User: The target is Immunity protein Imm33 domain-containing protein, from bacteria.

Target sequence: MGSNNYKLKSQDIKELVPSMGYCYASDTITVDGMKVGYMYREIRDDNDDSGWRFLSGTETEEYVEDDTNSMFFEVNVIANYDPAIIPYLKMRVGTELERVEGTDTFQAVEPE

Starting nanobody, numbered sequentially like the target: EVQLVESGGGLVQAGGSLRLSCVASGIIVSEDTMAWYRQPPGNERDWVATIIDDITVYADSVKGRFTVSRDNAKNTLYLQMNSLEPEDTATYYCWDADDQIWGQGTLVTVSS

Folding the sequences together gives this model.
Amino acid sequence: MGSNNYKLKSQDIKELVPSMGYCYASDTITVDGMKVGYMYREIRDDNDDSGWRFLSGTETEEYVEDDTNSMFFEVNVIANYDPAIIPYLKMRVGTELERVEGTDTFQAVEPE
Amino acid sequence: EVQLVESGGGLVQAGGSLRLSCVASGIIVSEDTMAWYRQPPGNERDWVATIIDDITVYADSVKGRFTVSRDNAKNTLYLQMNSLEPEDTATYYCWDADDQIWGQGTLVTVSS
Repeated sequence: MGSNNYKLKSQDIKELVPSMGYCYASDTITVDGMKVGYMYREIRDDNDDSGWRFLSGTETEEYVEDDTNSMFFEVNVIANYDPAIIPYLKMRVGTELERVEGTDTFQAVEPE
Repeated sequence: EVQLVESGGGLVQAGGSLRLSCVASGIIVSEDTMAWYRQPPGNERDWVATIIDDITVYADSVKGRFTVSRDNAKNTLYLQMNSLEPEDTATYYCWDADDQIWGQGTLVTVSS
């Protein structure tokens, strides 16, 4: 946990978004440097939780099920890793978005 | 009712400059998170830039060439585009993240 080698250091993090609490992000983003490929907002675990969860979209089910492959971060930290997510952060609980292949744009995932 | 109206598009030679405007009604541009997107002919809409609390963030493809600004007295968001390339040819859209509203777009064509 404290031994992960995150791509961005705390001194490199800029204030890009107002404080909106924490999110959960896959190590594929923060350690491996992949872009966010899938983002969704679920019911908060507590008052400090934004509800946002971020994945690169490359993860296997086994990878996702292992809690050691991810960590809580302030939402602003993940915005520094991938600023393309910023326009969507005010969307409501239940939002589920995927990155359009080859772009920095996200689209809604079809519920069917 | 919230409306965003883009203007300032047109035909320009490579190396040239254009300034796009997005005039807003029903919101206060200085209080909202706003973004520019563009859609090249036959391609998906792609993120260009975001402004939040006077912080501007840019896609890598336009960094150093494009600048977002706003004029609060005119309730208008701007996109200054310099050193234009044929690859910048697209319909440019203004996006208000707070209300999730698109403008109708303005076409920019960059000729070689």

Model: All structures and binding outcomes here are computational predictions, and none has been measured.

User: What happens when the nanobody's Thr33, in CDR1, is mutated to Ala?

Model: It ranks far worse than the starting design, which remains the parent. Thr33 only grazes the target's Lys90, yet removing its hydroxyl and a methyl leaves no reliably predicted complex. So faint a contact does not explain the loss.

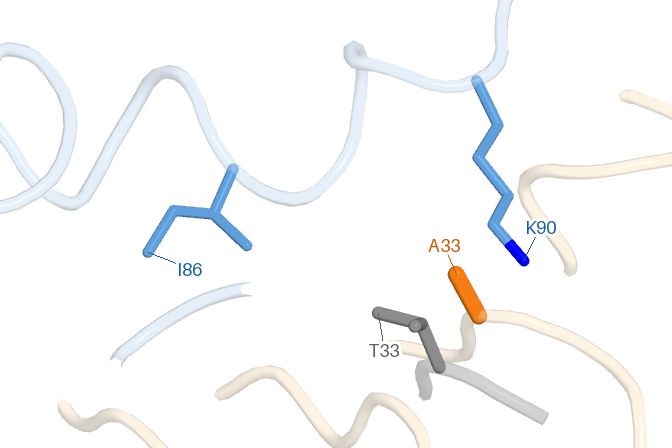
Thr33 to Ala near Ile86 and Lys90, with the old side chain gray, the new one orange and target residues blue. Only one of the repeated predictions is pictured each time, with dashes for its possible hydrogen bonds; a bond that most other predictions lack is treated as absent in the text.

User: How about Thr50 to Ile, in CDR2?

Model: This also ranks far worse. Thr50 lightly brushes the target's Ile86 and Pro87. Isoleucine might seem suited to those nonpolar neighbors, but the variant has no dependable docking position.

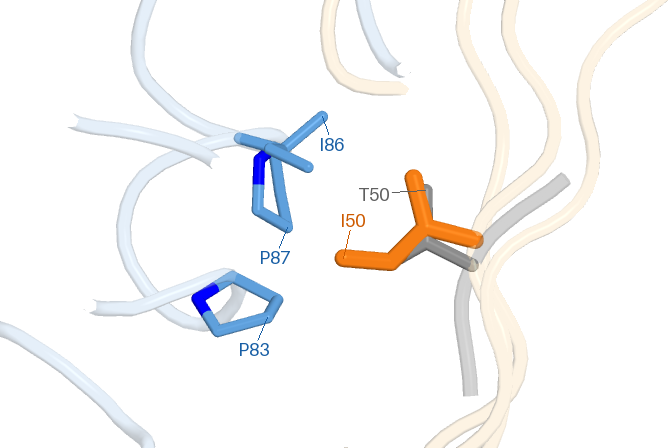
Thr50 to Ile, with the target's Pro83, Ile86 and Pro87.

User: And Thr50 to Arg?

Model: Again the design ranks far worse, and its placement is uncertain. A long, charged side chain may be hard to accommodate against the target's Ile86 and Pro87.

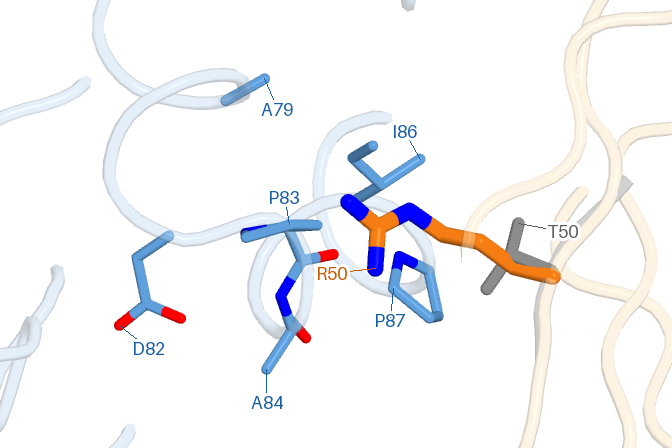
Thr50 to Arg, laid onto the parent's pose, with target residues including Asp82, Ile86 and Pro87.

User: What does Asp98 to Glu do in CDR3?

Model: The ranking is about the same, so the parent stays. Both acids form a salt bridge with the target's Lys90. The extra reach brings no evident benefit, even with the binder's Ile52 now contacting the target's Ile86.

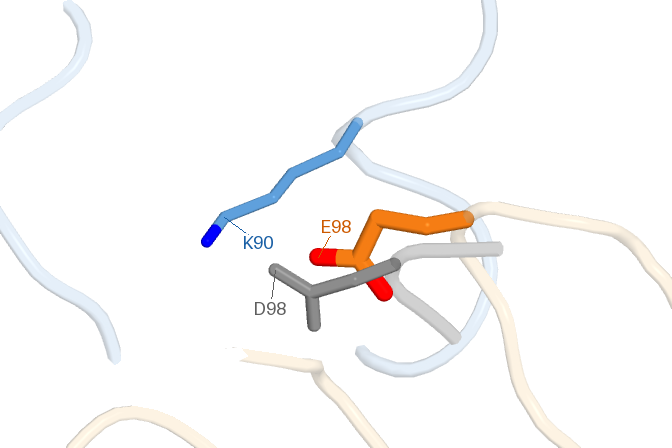
Asp98 to Glu, with the target's Lys90.

User: Next door, what about Ala97 to Pro?

Model: It ranks worse and is dropped. Proline turns a marginal contact with the target's Pro87 into packing, and the binder's Ala35 meets that residue too. Proline's backbone constraint may cost more than those contacts provide.

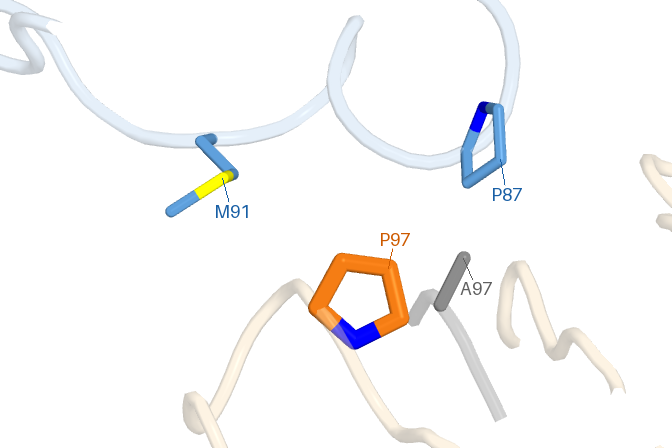
Ala97 to Pro, with the target's Pro87 and Met91.

User: Suppose Thr50 to Ile is combined with Asp98 to Thr?

Model: The pair ranks level with the parent and is not kept. Ile50 now rests against the target's Ile86 and Pro87, while Thr98 gives up the Lys90 salt bridge. Contacts shift elsewhere, and the binder's Tyr37 and Arg45 lose hydrogen bonds to the target's Tyr88 and Thr105. Since Ile50 alone fares so poorly, Thr98 seems to compensate, though the contacts do not show how.

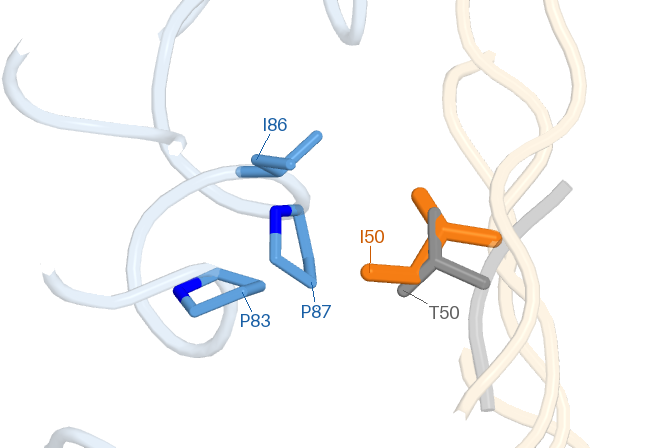
Thr50 to Ile, with the target's Pro83, Ile86 and Pro87.

User: Back in CDR1, how does Thr33 to Arg fare?

Model: Far worse than the parent is where it ranks, with no trustworthy binding arrangement. Threonine's glancing contact is with the target's Lys90, so arginine may bring like charges together.

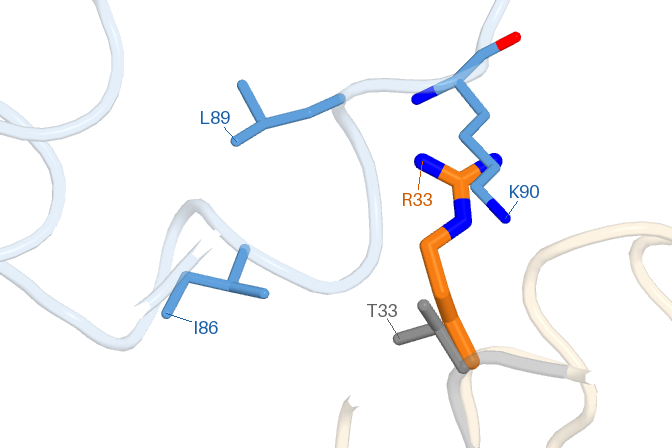
Thr33 to Arg, laid onto the parent's pose, with the target's Ile86, Leu89 and Lys90.

User: What about Asp98 to Asn?

Model: This ranks better and becomes the parent. The neutral amide loses the salt bridge to the target's Lys90 and makes no persistent contact in its place, so the contacts leave the gain unexplained. One possibility is that this charge pair does not repay the cost of shedding water.

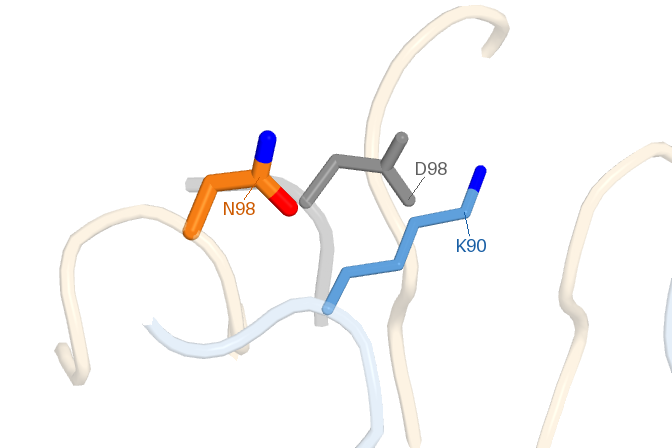
Asp98 to Asn, with the target's Lys90.

User: With Asn98 in place, what does Thr50 to Pro do?

Model: The variant ranks far worse. In this parent Thr50 lies against the target's Ile86 and Pro87, whereas proline yields no convincing complex. Removing a backbone hydrogen-bond donor may disturb the strand leading into the CDR2 turn.

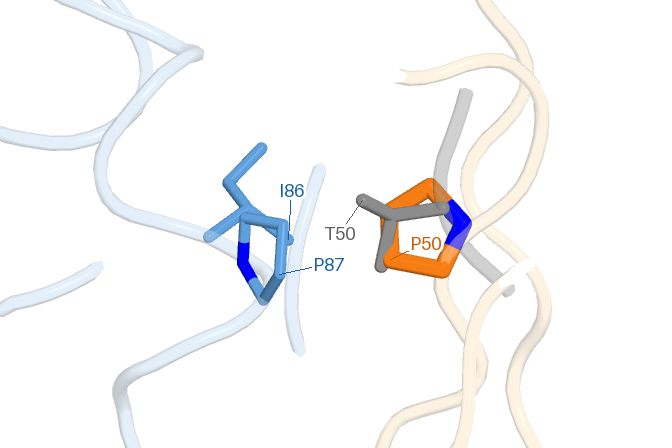
Thr50 to Pro, with the target's Ile86 and Pro87.

User: How do Ile52 to Tyr and Ile55 to Lys work together in CDR2?

Model: Together they rank far worse. Tyr52 keeps isoleucine's contacts with the target's Pro18, Ile86 and Lys90 and adds Val17 and Leu89. Lys55 trades packing on the target's Leu16 and Val17 for a Glu15 salt bridge and contact with Pro18. This trial cannot separate the two effects.

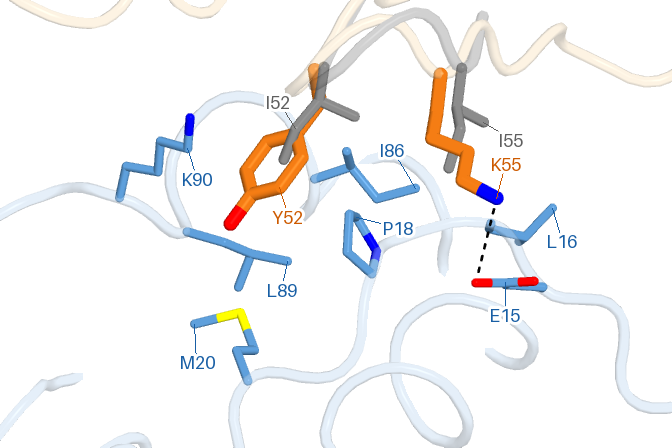
Ile52 to Tyr and Ile55 to Lys, with target residues including Glu15, Pro18, Ile86 and Lys90.

User: And Ile55 to Leu?

Model: Leucine ranks worse. It still covers the target's Leu16 and Val17 and extends to Glu15 and Pro18. Touching more residues does not help here, perhaps because a hydrocarbon offers nothing to Glu15's charge.

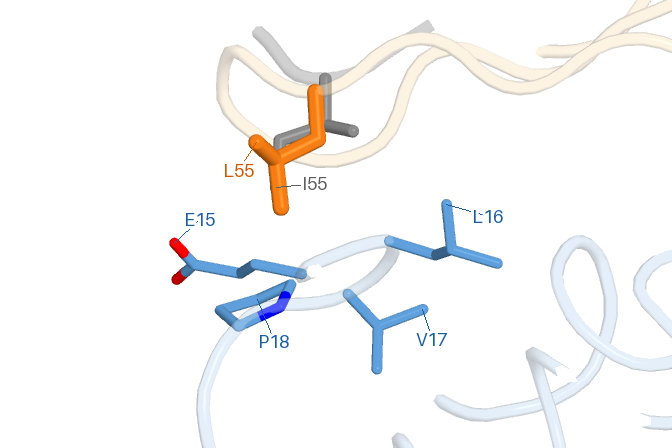
Ile55 to Leu, with the target's Glu15, Leu16, Val17 and Pro18.

User: What does Ile52 to Tyr do alone?

Model: By itself it ranks far worse. Isoleucine nestles among the target's Pro18, Ile86 and Lys90, but the tyrosine variant cannot be placed with confidence. Tyr52 could therefore account for the earlier loss alongside Lys55.

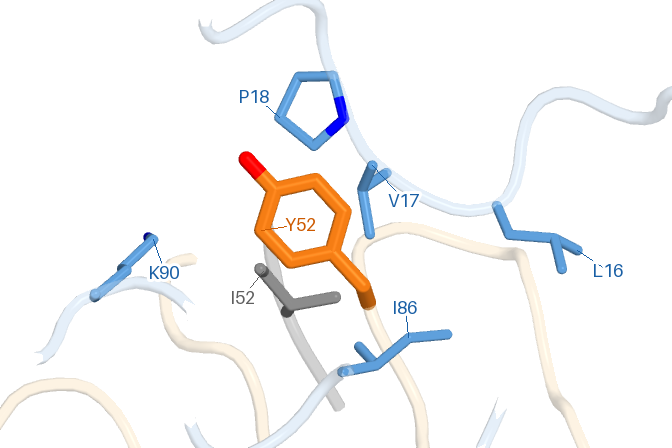
Ile52 to Tyr, with target residues including Pro18, Ile86 and Lys90.

User: How about Ile52 to Trp?

Model: It ranks worse, though less severely than tyrosine. The ring retains the target's Pro18 and Lys90 and reaches Val17 and Met20, but loses Ile86. Framework contacts also rearrange along the target's loop from Val100 to Thr105, suggesting that the bulk nudges the whole nanobody.

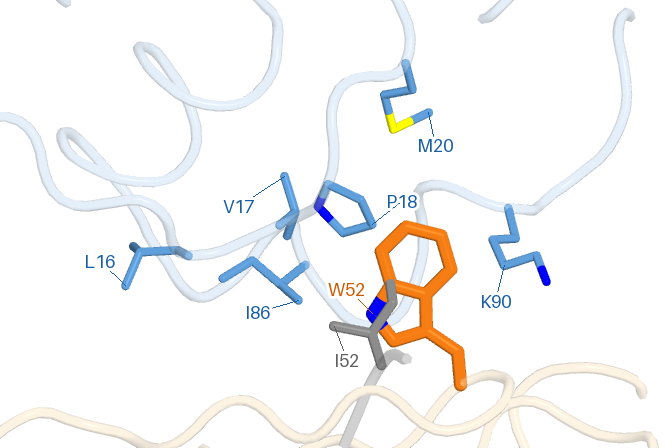
Ile52 to Trp, with target residues including Pro18, Met20, Ile86 and Lys90.

User: What comes of Ile52 to Glu with Ile55 to Val?

Model: That combination ranks far worse. Glu52 forms a salt bridge with the target's Lys90 but leaves Ile86, and Val55 keeps Leu16 but loses Val17. The binder's Asp53 also loses its Lys90 bridge and Pro18 contact. Thinner nonpolar packing may be responsible, though neither mutation is isolated.

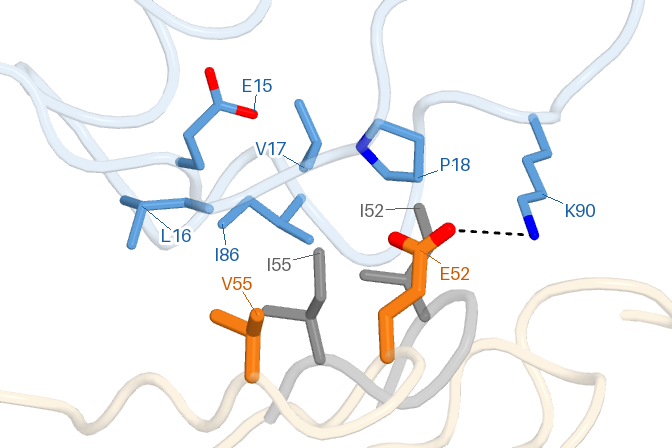
Ile52 to Glu and Ile55 to Val, with target residues including Leu16, Val17, Ile86 and Lys90.

User: And Ala35 to Ile, in CDR1, with Ile52 to Val?

Model: These rank far worse, without a credible modelled complex. Ala35 only skims the target's Pro87, while Ile52 meets Pro18, Ile86 and Lys90. Crowding at the first site or a gap at the second could be the cause.

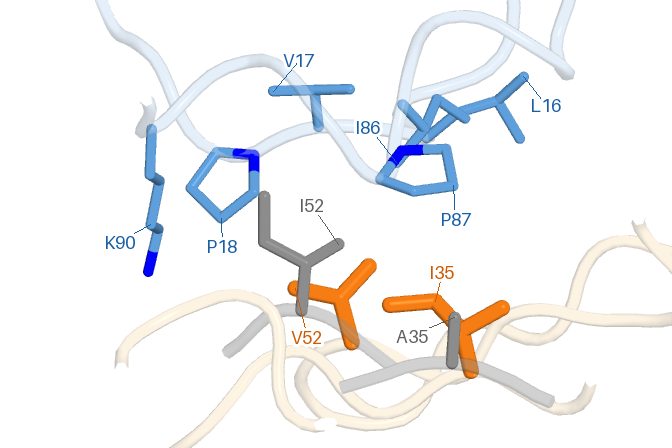
Ala35 to Ile and Ile52 to Val, with target residues including Pro18, Ile86 and Pro87.

User: What about Asp53 to Glu with Ile55 to Arg, both in CDR2?

Model: The pair ranks better and joins Asn98 in the new parent. Glu53 preserves the Pro18 contact and Lys90 salt bridge on the target, and also packs against that lysine. Arg55 keeps isoleucine's contacts with the target's Leu16 and Val17, adds Pro18, and engages Glu15 through both a salt bridge and a backbone hydrogen bond. Its long stem and charged tip seem suited to this mixed surface, but either mutation could drive the gain.

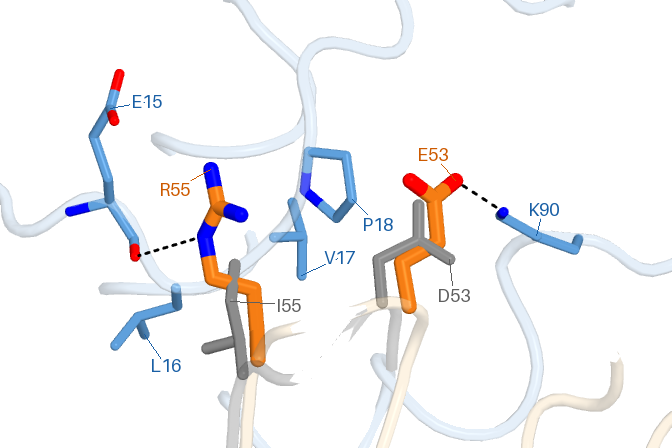
Asp53 to Glu and Ile55 to Arg, with the target's Glu15, Leu16, Val17, Pro18 and Lys90.

User: On that parent, how does Thr33 to Trp do?

Model: Tryptophan ranks better and is carried forward. Threonine here touches the target's Pro87, whereas the ring spans Val17, Pro18, Ile86, Leu89 and Lys90. The binder's Thr50 loses contact with Ile86 and Pro87, while its Tyr37 and Ala97 pick up Pro87. A broad, uncharged ring plausibly fills this largely nonpolar patch in a way that alanine and arginine cannot.

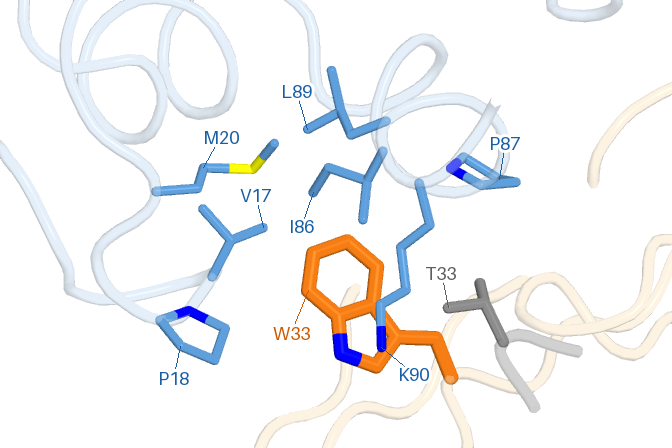
Thr33 to Trp, with target residues including Val17, Pro18, Ile86, Leu89 and Lys90.

User: What does Gln100 to Met do in CDR3?

Model: It ranks worse, so glutamine stays. Both side chains lie against the target's Met91, and the contacts offer no explanation for the drop.

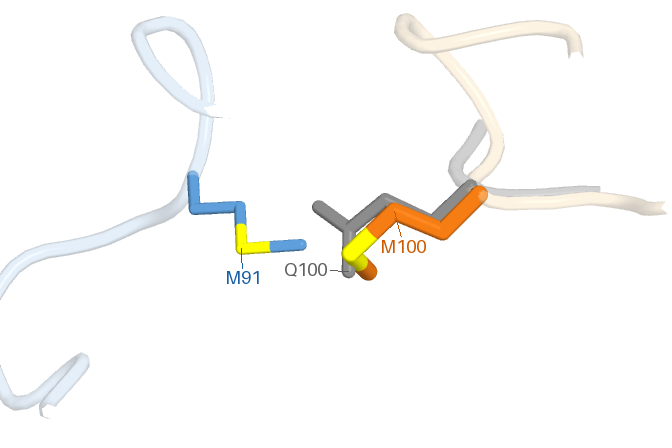
Gln100 to Met, with the target's Met91.

User: And Arg55 to Phe?

Model: Phenylalanine ranks worse than the parent. It covers the target's Glu15 through Pro18 but forfeits the salt bridge and hydrogen bond to Glu15. The binder's Trp33 also loses the target's Val17 and Ile86. This supports a role for arginine's polar tip.

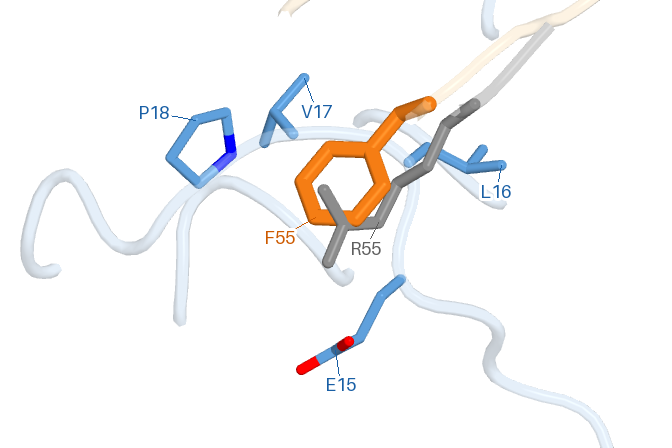
Arg55 to Phe, with the target's Glu15, Leu16, Val17 and Pro18.

User: Which design is best overall?

Model: The one carrying Thr33 to Trp, Asp53 to Glu, Ile55 to Arg and Asp98 to Asn. It ranks far better than the start, with a confidently predicted interface.

Final sequence: EVQLVESGGGLVQAGGSLRLSCVASGIIVSEDWMAWYRQPPGNERDWVATIIEDRTVYADSVKGRFTVSRDNAKNTLYLQMNSLEPEDTATYYCWDANDQIWGQGTLVTVSS

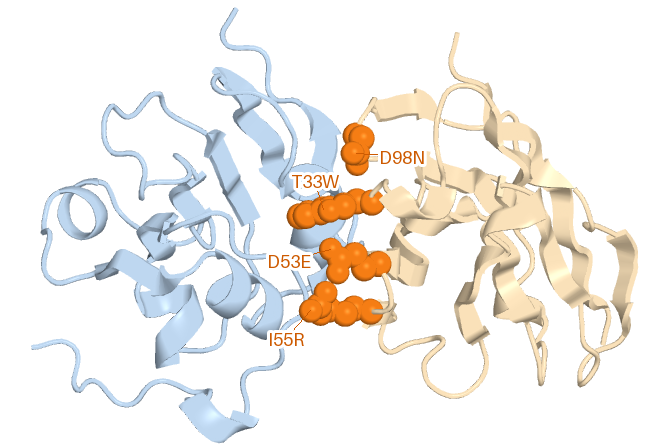
The final complex, with the target pale blue, the binder pale orange and the mutated side chains as orange spheres.

User: What does this target want from a binder?

Model: The predictions favor a large aromatic at binder position 33, covering the target's Val17, Pro18, Ile86, Leu89 and Lys90. They favor isoleucine at 52 beside the target's Pro18, and arginine at 55 to combine packing on Leu16 with polar bonds to Glu15. Glu53 accompanies Arg55 but makes no steady contact in the final model, so its value is uncertain. Neutral asparagine is preferred to an acid at 98, where it finally rests against the target's Lys90, and glutamine is preferred at 100 beside Met91.

The framework carries much of the remaining modelled interface, although no trial mutates it. The binder's Tyr37 hydrogen-bonds to the target's Tyr88, its Trp47 covers Pro83 and Ala84, and its residues 44 to 47 run along the loop from Val100 to Thr105.

The predictions disfavor alanine or arginine at binder position 33, replacing Thr50 alone, aromatics at 52, leucine or phenylalanine at 55, and proline at 97. Extra contacts or a salt bridge are not enough by themselves to improve predicted binding.